Interviewer: The target is the biotin carboxyl carrier protein of bacterial acetyl-CoA carboxylase: MEVKAPIVGTFYRAPSPDAEPFVKEGDTVKKGQVLCIIEAMKLMNEIESEVAGVVRKVLVNNGEPVEYGQVLFIIEPA

The starting nanobody, numbered sequentially, is: QVQLQESGGGLVQAGGSLRLSCAASGRTSGLARYGWFRKAPGKEREFVAAIILVIEDLYYADSVKGRFAFSRDNAKNTVYLQMNSLKPEDTAVYYCVASTSVKLPPTVEEAYSYWGQGTQVTVSS

Computed backbone of the complex, before any changes:
């Protein structure tokens, strides 16, 4: 299952610069679990998993721009 | 889960300065923002300042811009509010606040799950 960017913005993997990422490859996630933040013009968007499953891929680096519809994560549904 | 402890309040004459501190303890690794609110006698609680940690961006109420400075100790779970050019109107109980979520605007009380007990700031004329 592909998790795609719903907006153009900047991708952040963690809640703060010093924190662990929300998720890493191999992590089990629950439905509704925050995967990342996309920031657009200081508006913060929490991107949540729509399924319970395992994170197979993280496709974007922290601090990088993303485009609408760009694939951010690959999650294997449980 | 997260405890916030303010310090640094007190009595100061108008034009003076105070520096408030807020030490966070407990499960602080998921915190996404810190802020300060204040409650003056006869007024509603109001937003003072906030930081969104991941973008390190600062927000100030218009009434304090240019006089107050928010900062964070990189090595500690501590945030500060440097209050300069204090006015009697700044008299209030100041509350440190924090949250793990960034969904709501940083200026609203509902954005913050964790609240300190408050520290009194009194500015005499």
């Amino acid at each position: 299952m592909e998790v795609k960017a719903p907006i153009v913005g900047t991708f952040y993997r963690a809640p703060s610069p010093d924190a662990e990422p929300f998720v890493k490859e191999g992590d089990t996630v629950k439905k509704g679990q925050v995967l990342c933040i996309i920031e657009a013009m200081k508006l913060m968007n929490e991107i949540e998993s729509e399924v319970a499953g395992v994170v197979r891929k993280v496709l974007v680096n922290n601090g990088e721009p993303v485009e609408y519809g760009q694939v951010l994560f690959i999650i294997e549904p449980a | 889960q997260v405890q916030l402890q303010e310090s640094g309040g007190g009595l100061v004459q108008a034009g003076g300065s105070l520096r408030l501190s807020c030490a966070a303890s407990g499960r602080t690794s998921g915190l996404a923002r810190y802020g300060w609110f204040r409650k003056a006698p006869g007024k509603e609680r109001e937003f003072v300042a906030a930081i969104i940690l991941v973008i390190e961006d600062l927000y100030y109420a218009d009434s304090v811009k240019g006089r107050f400075a928010f900062s964070r100790d990189n090595a500690k779970n501590t945030v500060y509010l440097q209050m300069n050019s204090l006015k009697p109107e700044d008299t209030a109980v100041y509350y440190c606040v924090a949250s793990t979520s960034v969904k709501l605007p940083p200026t609203v009380e509902e954005a913050y799950s964790y609240w300190g007990q408050g520290t009194q700031v009194t500015v005499s004329s």

Designer: Every structure and binding verdict here comes from computer prediction, not measurement.

Interviewer: The first candidate is Y112F. The binder's Y112, in CDR3, has no consistent target contact.

Designer: Predicted affinity is essentially unchanged. F112 makes no lasting contact either, so the lost hydroxyl seems dispensable. The starting design remains the baseline.

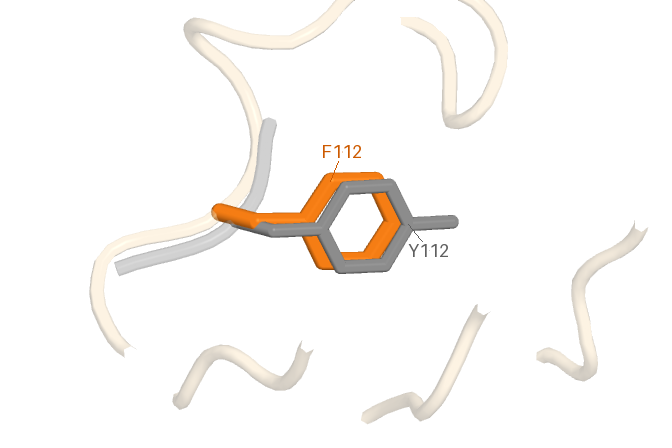
Y112F, with the old side chain gray and the new orange; target residues, blue in these close-ups, are too distant to draw. Here and below, any dashes link polar atoms that lie close in one sampled model; the text follows the consensus of the predictions, so the two can differ.

Interviewer: What about L53F/V54Q/I55K in CDR2? L53 rests against the target's S16, V54 against its Y12 and P15, and I55 against its Y12, E39 and M44.

Designer: It is predicted to bind far more weakly, with no reliable placement on the target. Polar and charged groups may suit this largely nonpolar patch poorly, but no single mutation can be blamed.

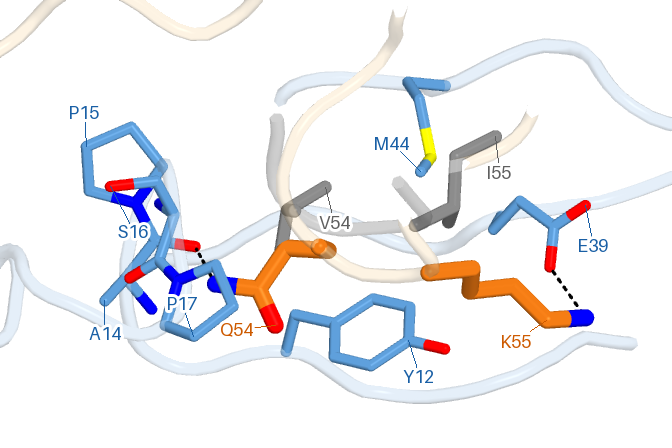
V54Q/I55K with target Y12, P15, S16, E39 and M44.

Interviewer: And V108L, at a CDR3 residue without stable target contacts?

Designer: The calculation is indifferent. Leucine gains no partner, and although binder V54 loses contact with target P15, the baseline stands.

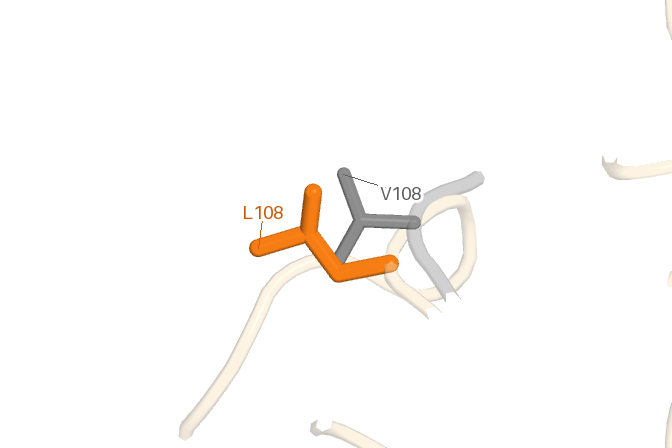
V108L, with no target residue nearby.

Interviewer: Take V102K. This CDR3 valine nestles against the target's I37, M44 and E46, and its backbone hydrogen-bonds to E46.

Designer: That is predicted to destabilize the complex severely, leaving its geometry uncertain. Lysine might seem a good partner for E46, but a long, charged chain probably fits badly against I37 and M44.

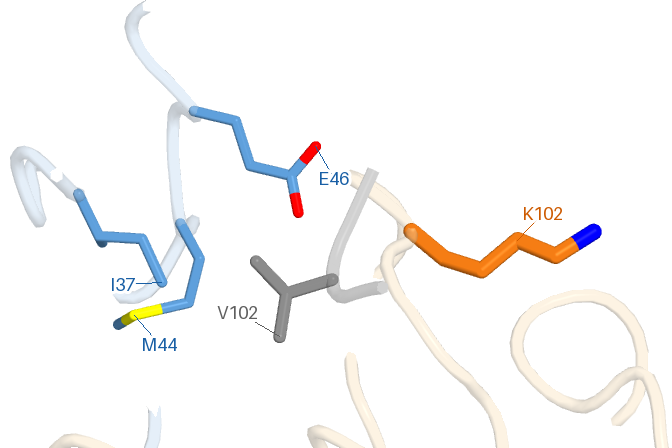
V102K with target I37, M44 and E46.

Interviewer: What happens with R33Q in CDR1? The arginine holds no steady contact with the target.

Designer: Predicted affinity is much lower, and no convincing binding mode emerges. The contacts don't explain this; an indirect effect on loop shape or charge is possible.

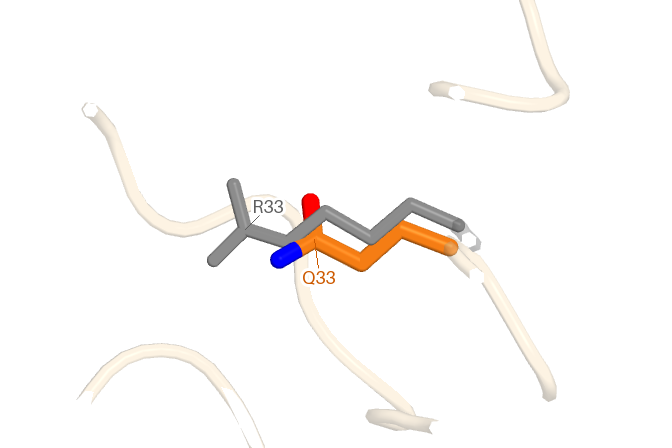
R33Q, with no target residue nearby.

Interviewer: Suppose V108G removes that noncontacting CDR3 side chain altogether.

Designer: Predicted binding stays about level. Glycine also lacks a target partner, and with leucine tolerated too, size seems unimportant here.

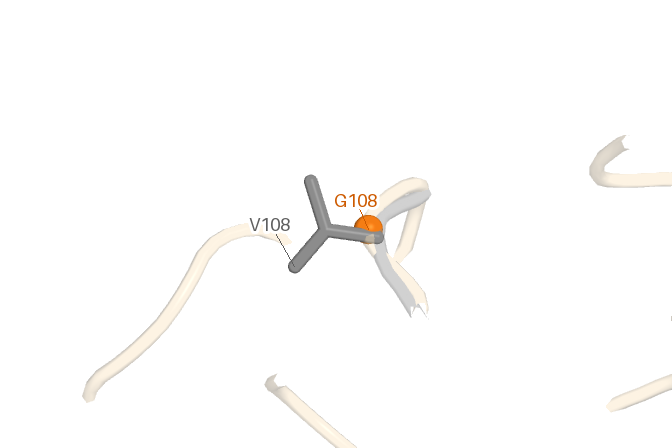
V108G, with no target residue in range.

Interviewer: Consider L31P/D57N/V102A. In CDR1, L31 grazes target P15 and S16. In CDR2, D57 lies against target K42 in a salt bridge. V102 meets target I37, M44 and E46.

Designer: The calculation strongly disfavors it and finds no dependable pose. Proline constrains the backbone, asparagine removes a charge, and alanine offers less packing surface. Any could be responsible.

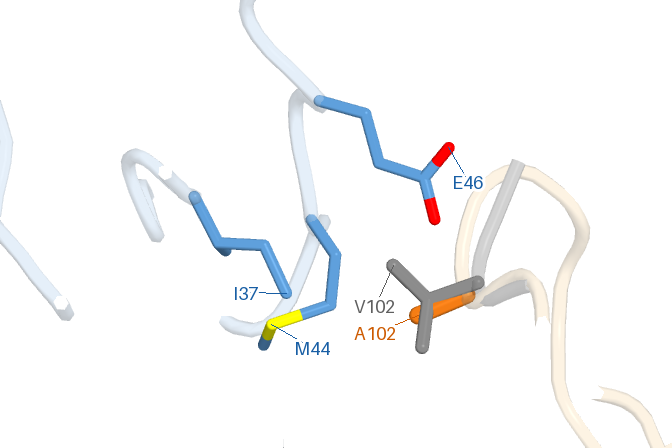
V102A with target I37, M44 and E46.

Interviewer: How about L53R/V54T/K103H? L53 touches target S16, and V54 touches Y12 and P15. In CDR3, K103 leans on target E46 and forms a salt bridge with E48.

Designer: Together they are predicted to diminish binding sharply, and the docking becomes uncertain. Mostly neutral histidine may lose the salt bridge, though the more polar CDR2 could matter as much.

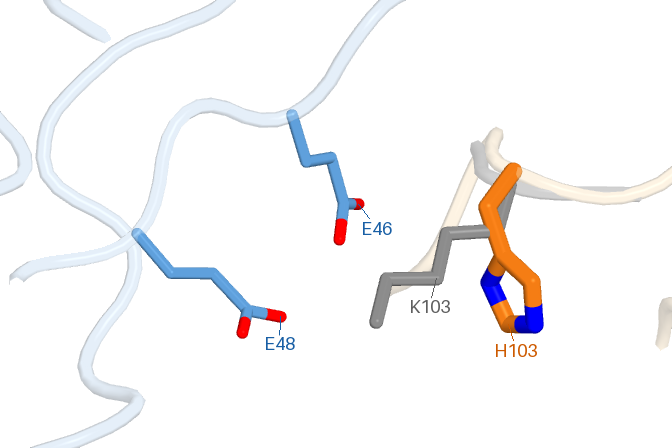
K103H, overlaid on the earlier design's pose, with target E46 and E48.

Interviewer: What does I55Y do alone, where isoleucine sits against target Y12, E39 and M44?

Designer: It is predicted to bind much more weakly. There is no trustworthy pose to inspect, but the ring is plausibly too bulky for that space.

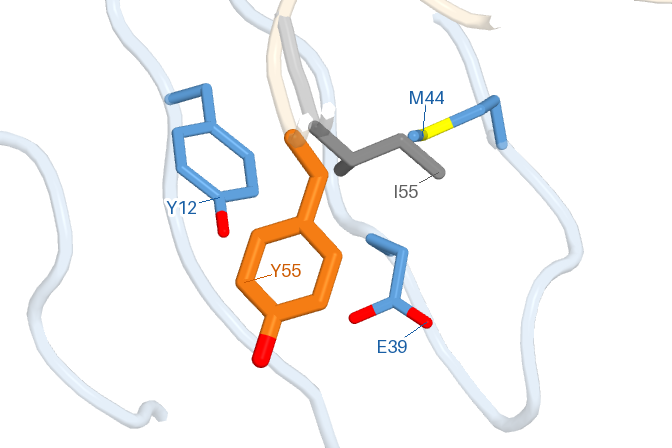
I55Y with target Y12, E39 and M44.

Interviewer: Then L53P/V54I/K103R, replacing the residues that meet target S16, Y12 and P15, and E46 and E48, respectively?

Designer: Predicted affinity falls steeply, with no well-defined complex. Proline could distort CDR2, but the other mutations, though conservative, aren't isolated and can't be cleared.

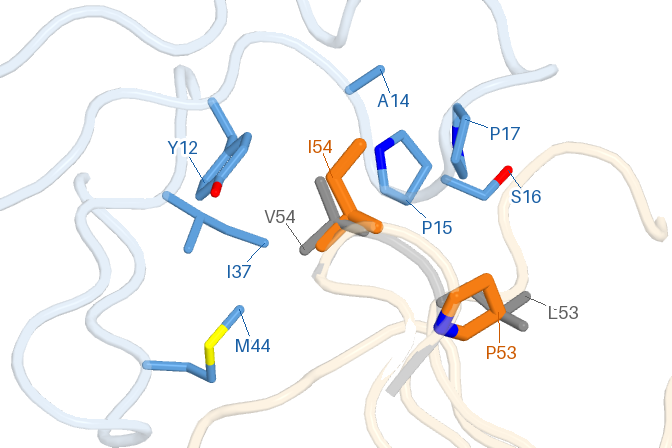
L53P/V54I with target Y12, P15, S16, I37 and M44.

Interviewer: And I55W, back at the isoleucine facing target Y12, E39 and M44?

Designer: It is heavily disfavored by the calculation and finds no secure placement. Alongside tyrosine, this suggests that large aromatics crowd the site, however hydrophobic they are.

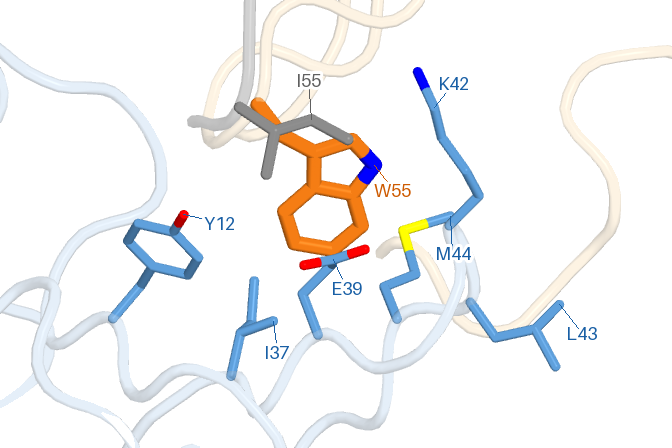
I55W with target Y12, E39, K42 and M44.

Interviewer: S29M changes a CDR1 serine that only brushes target P15 and A19.

Designer: Predicted binding hardly moves. Methionine skims the same residues, so its extra length apparently adds no useful packing. The baseline is still the starting design.

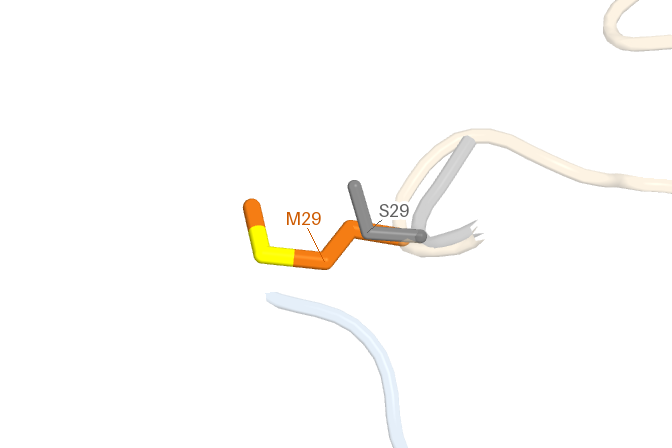
S29M, with no target residue close enough to draw.

Interviewer: What about I55T, again at the contact with target Y12, E39 and M44?

Designer: Predicted affinity is comparable. Threonine keeps those partners, while binder V54 picks up target S16 and binder D57 comes near the like-charged target E39. Threonine is compact and beta-branched like isoleucine, so shape may count for more than hydrophobicity. It isn't carried forward.

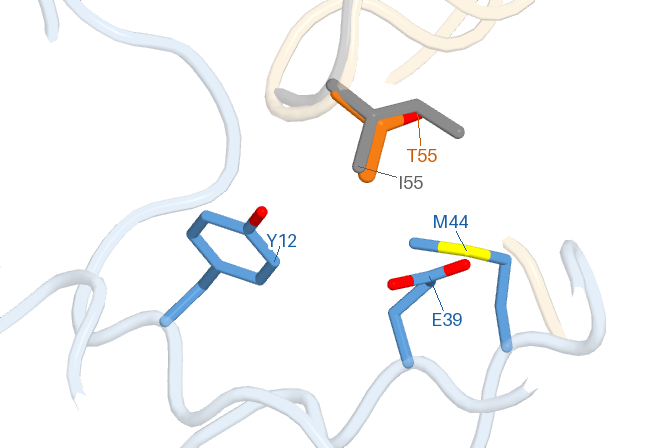
I55T with target Y12, E39 and M44.

Interviewer: In CDR3, S101 hydrogen-bonds to target E46. How does S101Y fare?

Designer: It is predicted to destabilize the complex greatly, and the pose is unresolved. Tyrosine retains a hydroxyl but holds it much farther out, probably losing the bond or crowding the site.

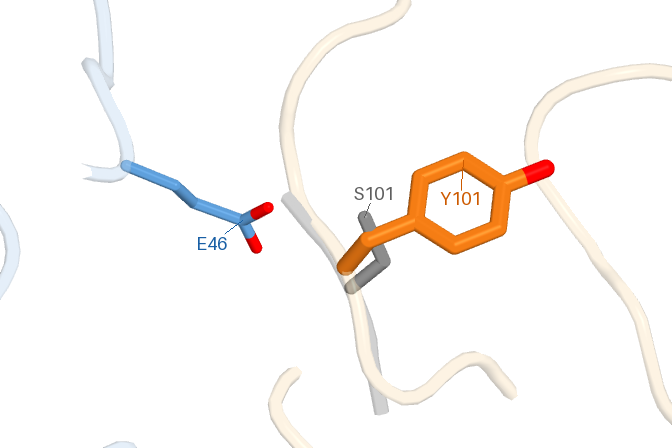
S101Y with target E46.

Interviewer: And E56Y/T100A/S101Y? E56 in CDR2 contacts target P17, T100 in CDR3 lightly touches target E46, and S101 bonds to that glutamate.

Designer: Binding is predicted to be far weaker, with no credible arrangement. S101Y does that alone, so we learn only that the other mutations don't rescue it.

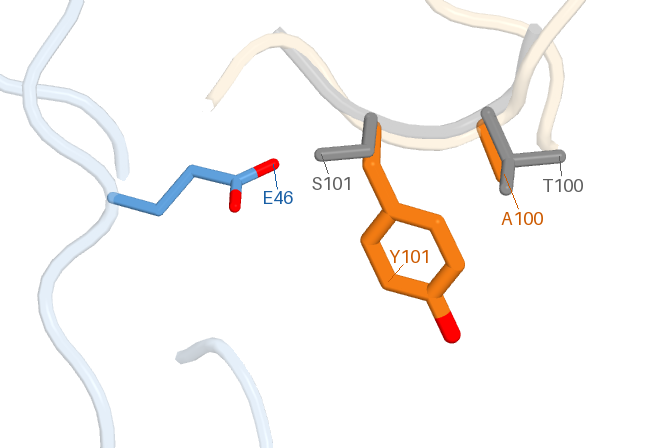
T100A/S101Y with target E46.

Interviewer: G30R replaces a CDR1 glycine that makes only glancing contact with target P15.

Designer: This is predicted to bind more tightly and becomes the baseline. R30 packs against P15 and hydrogen-bonds to the backbone of target E20. The gain likely comes from arginine's dual character: a hydrocarbon stem to cover proline and a polar tip that reaches the loop backbone.

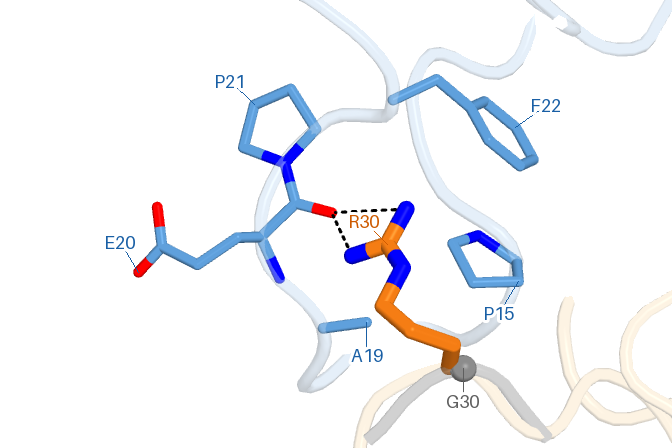
G30R with target P15, A19, E20, P21 and F22.

Interviewer: On that baseline, what about I55T/L58T/S113N? I55 meets target Y12, E39 and M44, while L58 in CDR2 and S113 in CDR3 have no regular partners.

Designer: The calculation sees little difference. T55 keeps its contacts and N113 gains none. T58 makes a backbone hydrogen bond to target K42, and binder Y59 lies against K42 and bonds to its backbone. However, binder D57 loses its K42 salt bridge and approaches the negative target E39. These changes may cancel, and the baseline keeps G30R alone.

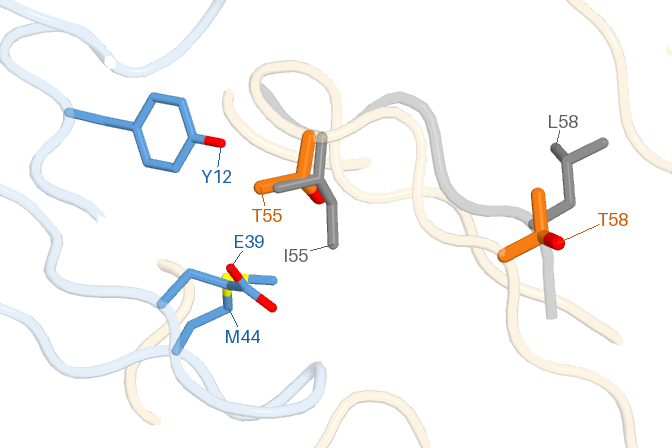
I55T/L58T with target Y12, E39 and M44.

Interviewer: How does Y112F, at that noncontacting CDR3 tyrosine, behave with R30 present?

Designer: Predicted affinity is again about the same. F112 has no steady partner, and binder E56 gains contact with target P17 relative to the baseline, without evident benefit. It isn't adopted.

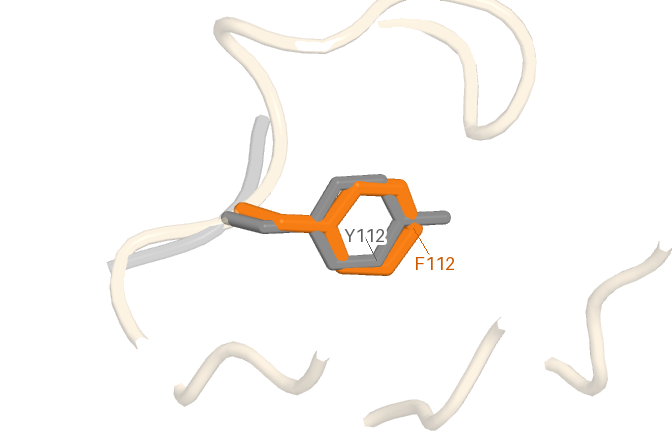
Y112F, with no target residue in range.

Interviewer: And R33Q/V108L/Y112F? None of these CDR1 and CDR3 residues touches the target consistently.

Designer: The combination is predicted to boost binding and becomes the baseline. The new residues make no stable target contacts. Binder E56 meets target P17, but it also does with Y112F alone, so the contacts don't explain the gain. R33Q by itself is strongly disfavored in the starting design, so its effect seems to depend on context, and no single mutation earns the credit.

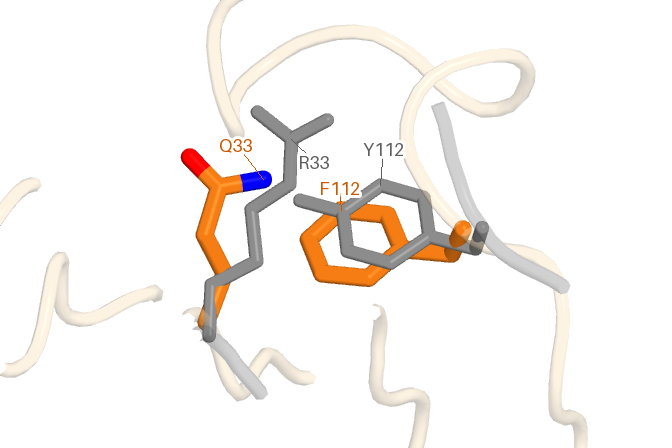
R33Q/Y112F, with no target residue nearby.

Interviewer: Which design is best overall?

Designer: G30R/R33Q/V108L/Y112F, predicted to bind far more tightly than the start, with a moderately confident interface. Its sequence is: QVQLQESGGGLVQAGGSLRLSCAASGRTSRLAQYGWFRKAPGKEREFVAAIILVIEDLYYADSVKGRFAFSRDNAKNTVYLQMNSLKPEDTAVYYCVASTSVKLPPTLEEAFSYWGQGTQVTVSS

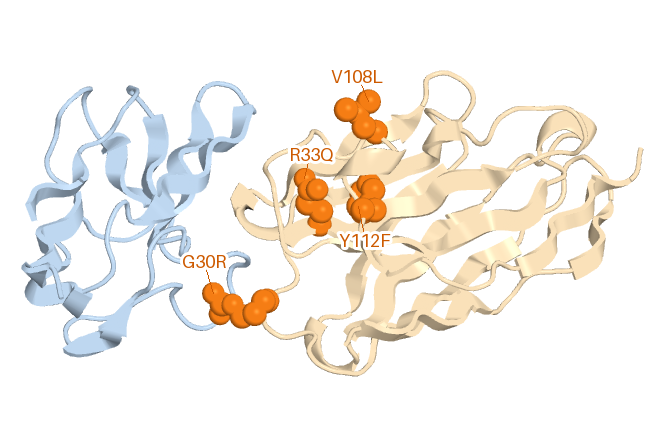
The final complex, with the target pale blue, the binder pale orange and the mutated side chains as orange spheres.

Interviewer: What does this target want from a binder?

Designer: The predictions favor compact side chains against its strands. Binder I52, V54, I55 and V102 cover the patch formed by target Y12, I37 and M44. Position 55 accepts isoleucine or threonine, and position 102 appears to want a modest nonpolar residue.

Polar contacts flank that patch. The favored design keeps a small hydrogen-bonding serine at 101 for target E46, a positive K103 for target E48 and a negative D57 for target K42, although that last salt bridge seems replaceable by other contacts.

Along the target loop from P15 to E20, binder A32, L53, V54 and E56 provide packing, and framework N74 hydrogen-bonds to target D18. The clearest predicted gain from one mutation comes here, with an arginine at 30 that covers P15 and reaches the E20 backbone.

The calculations argue against large aromatics at 55, tyrosine at 101, lysine at 102, and R33Q alone in the starting design. They also suggest caution about changing several contact residues together, and about assuming that residues without target contacts have no effect.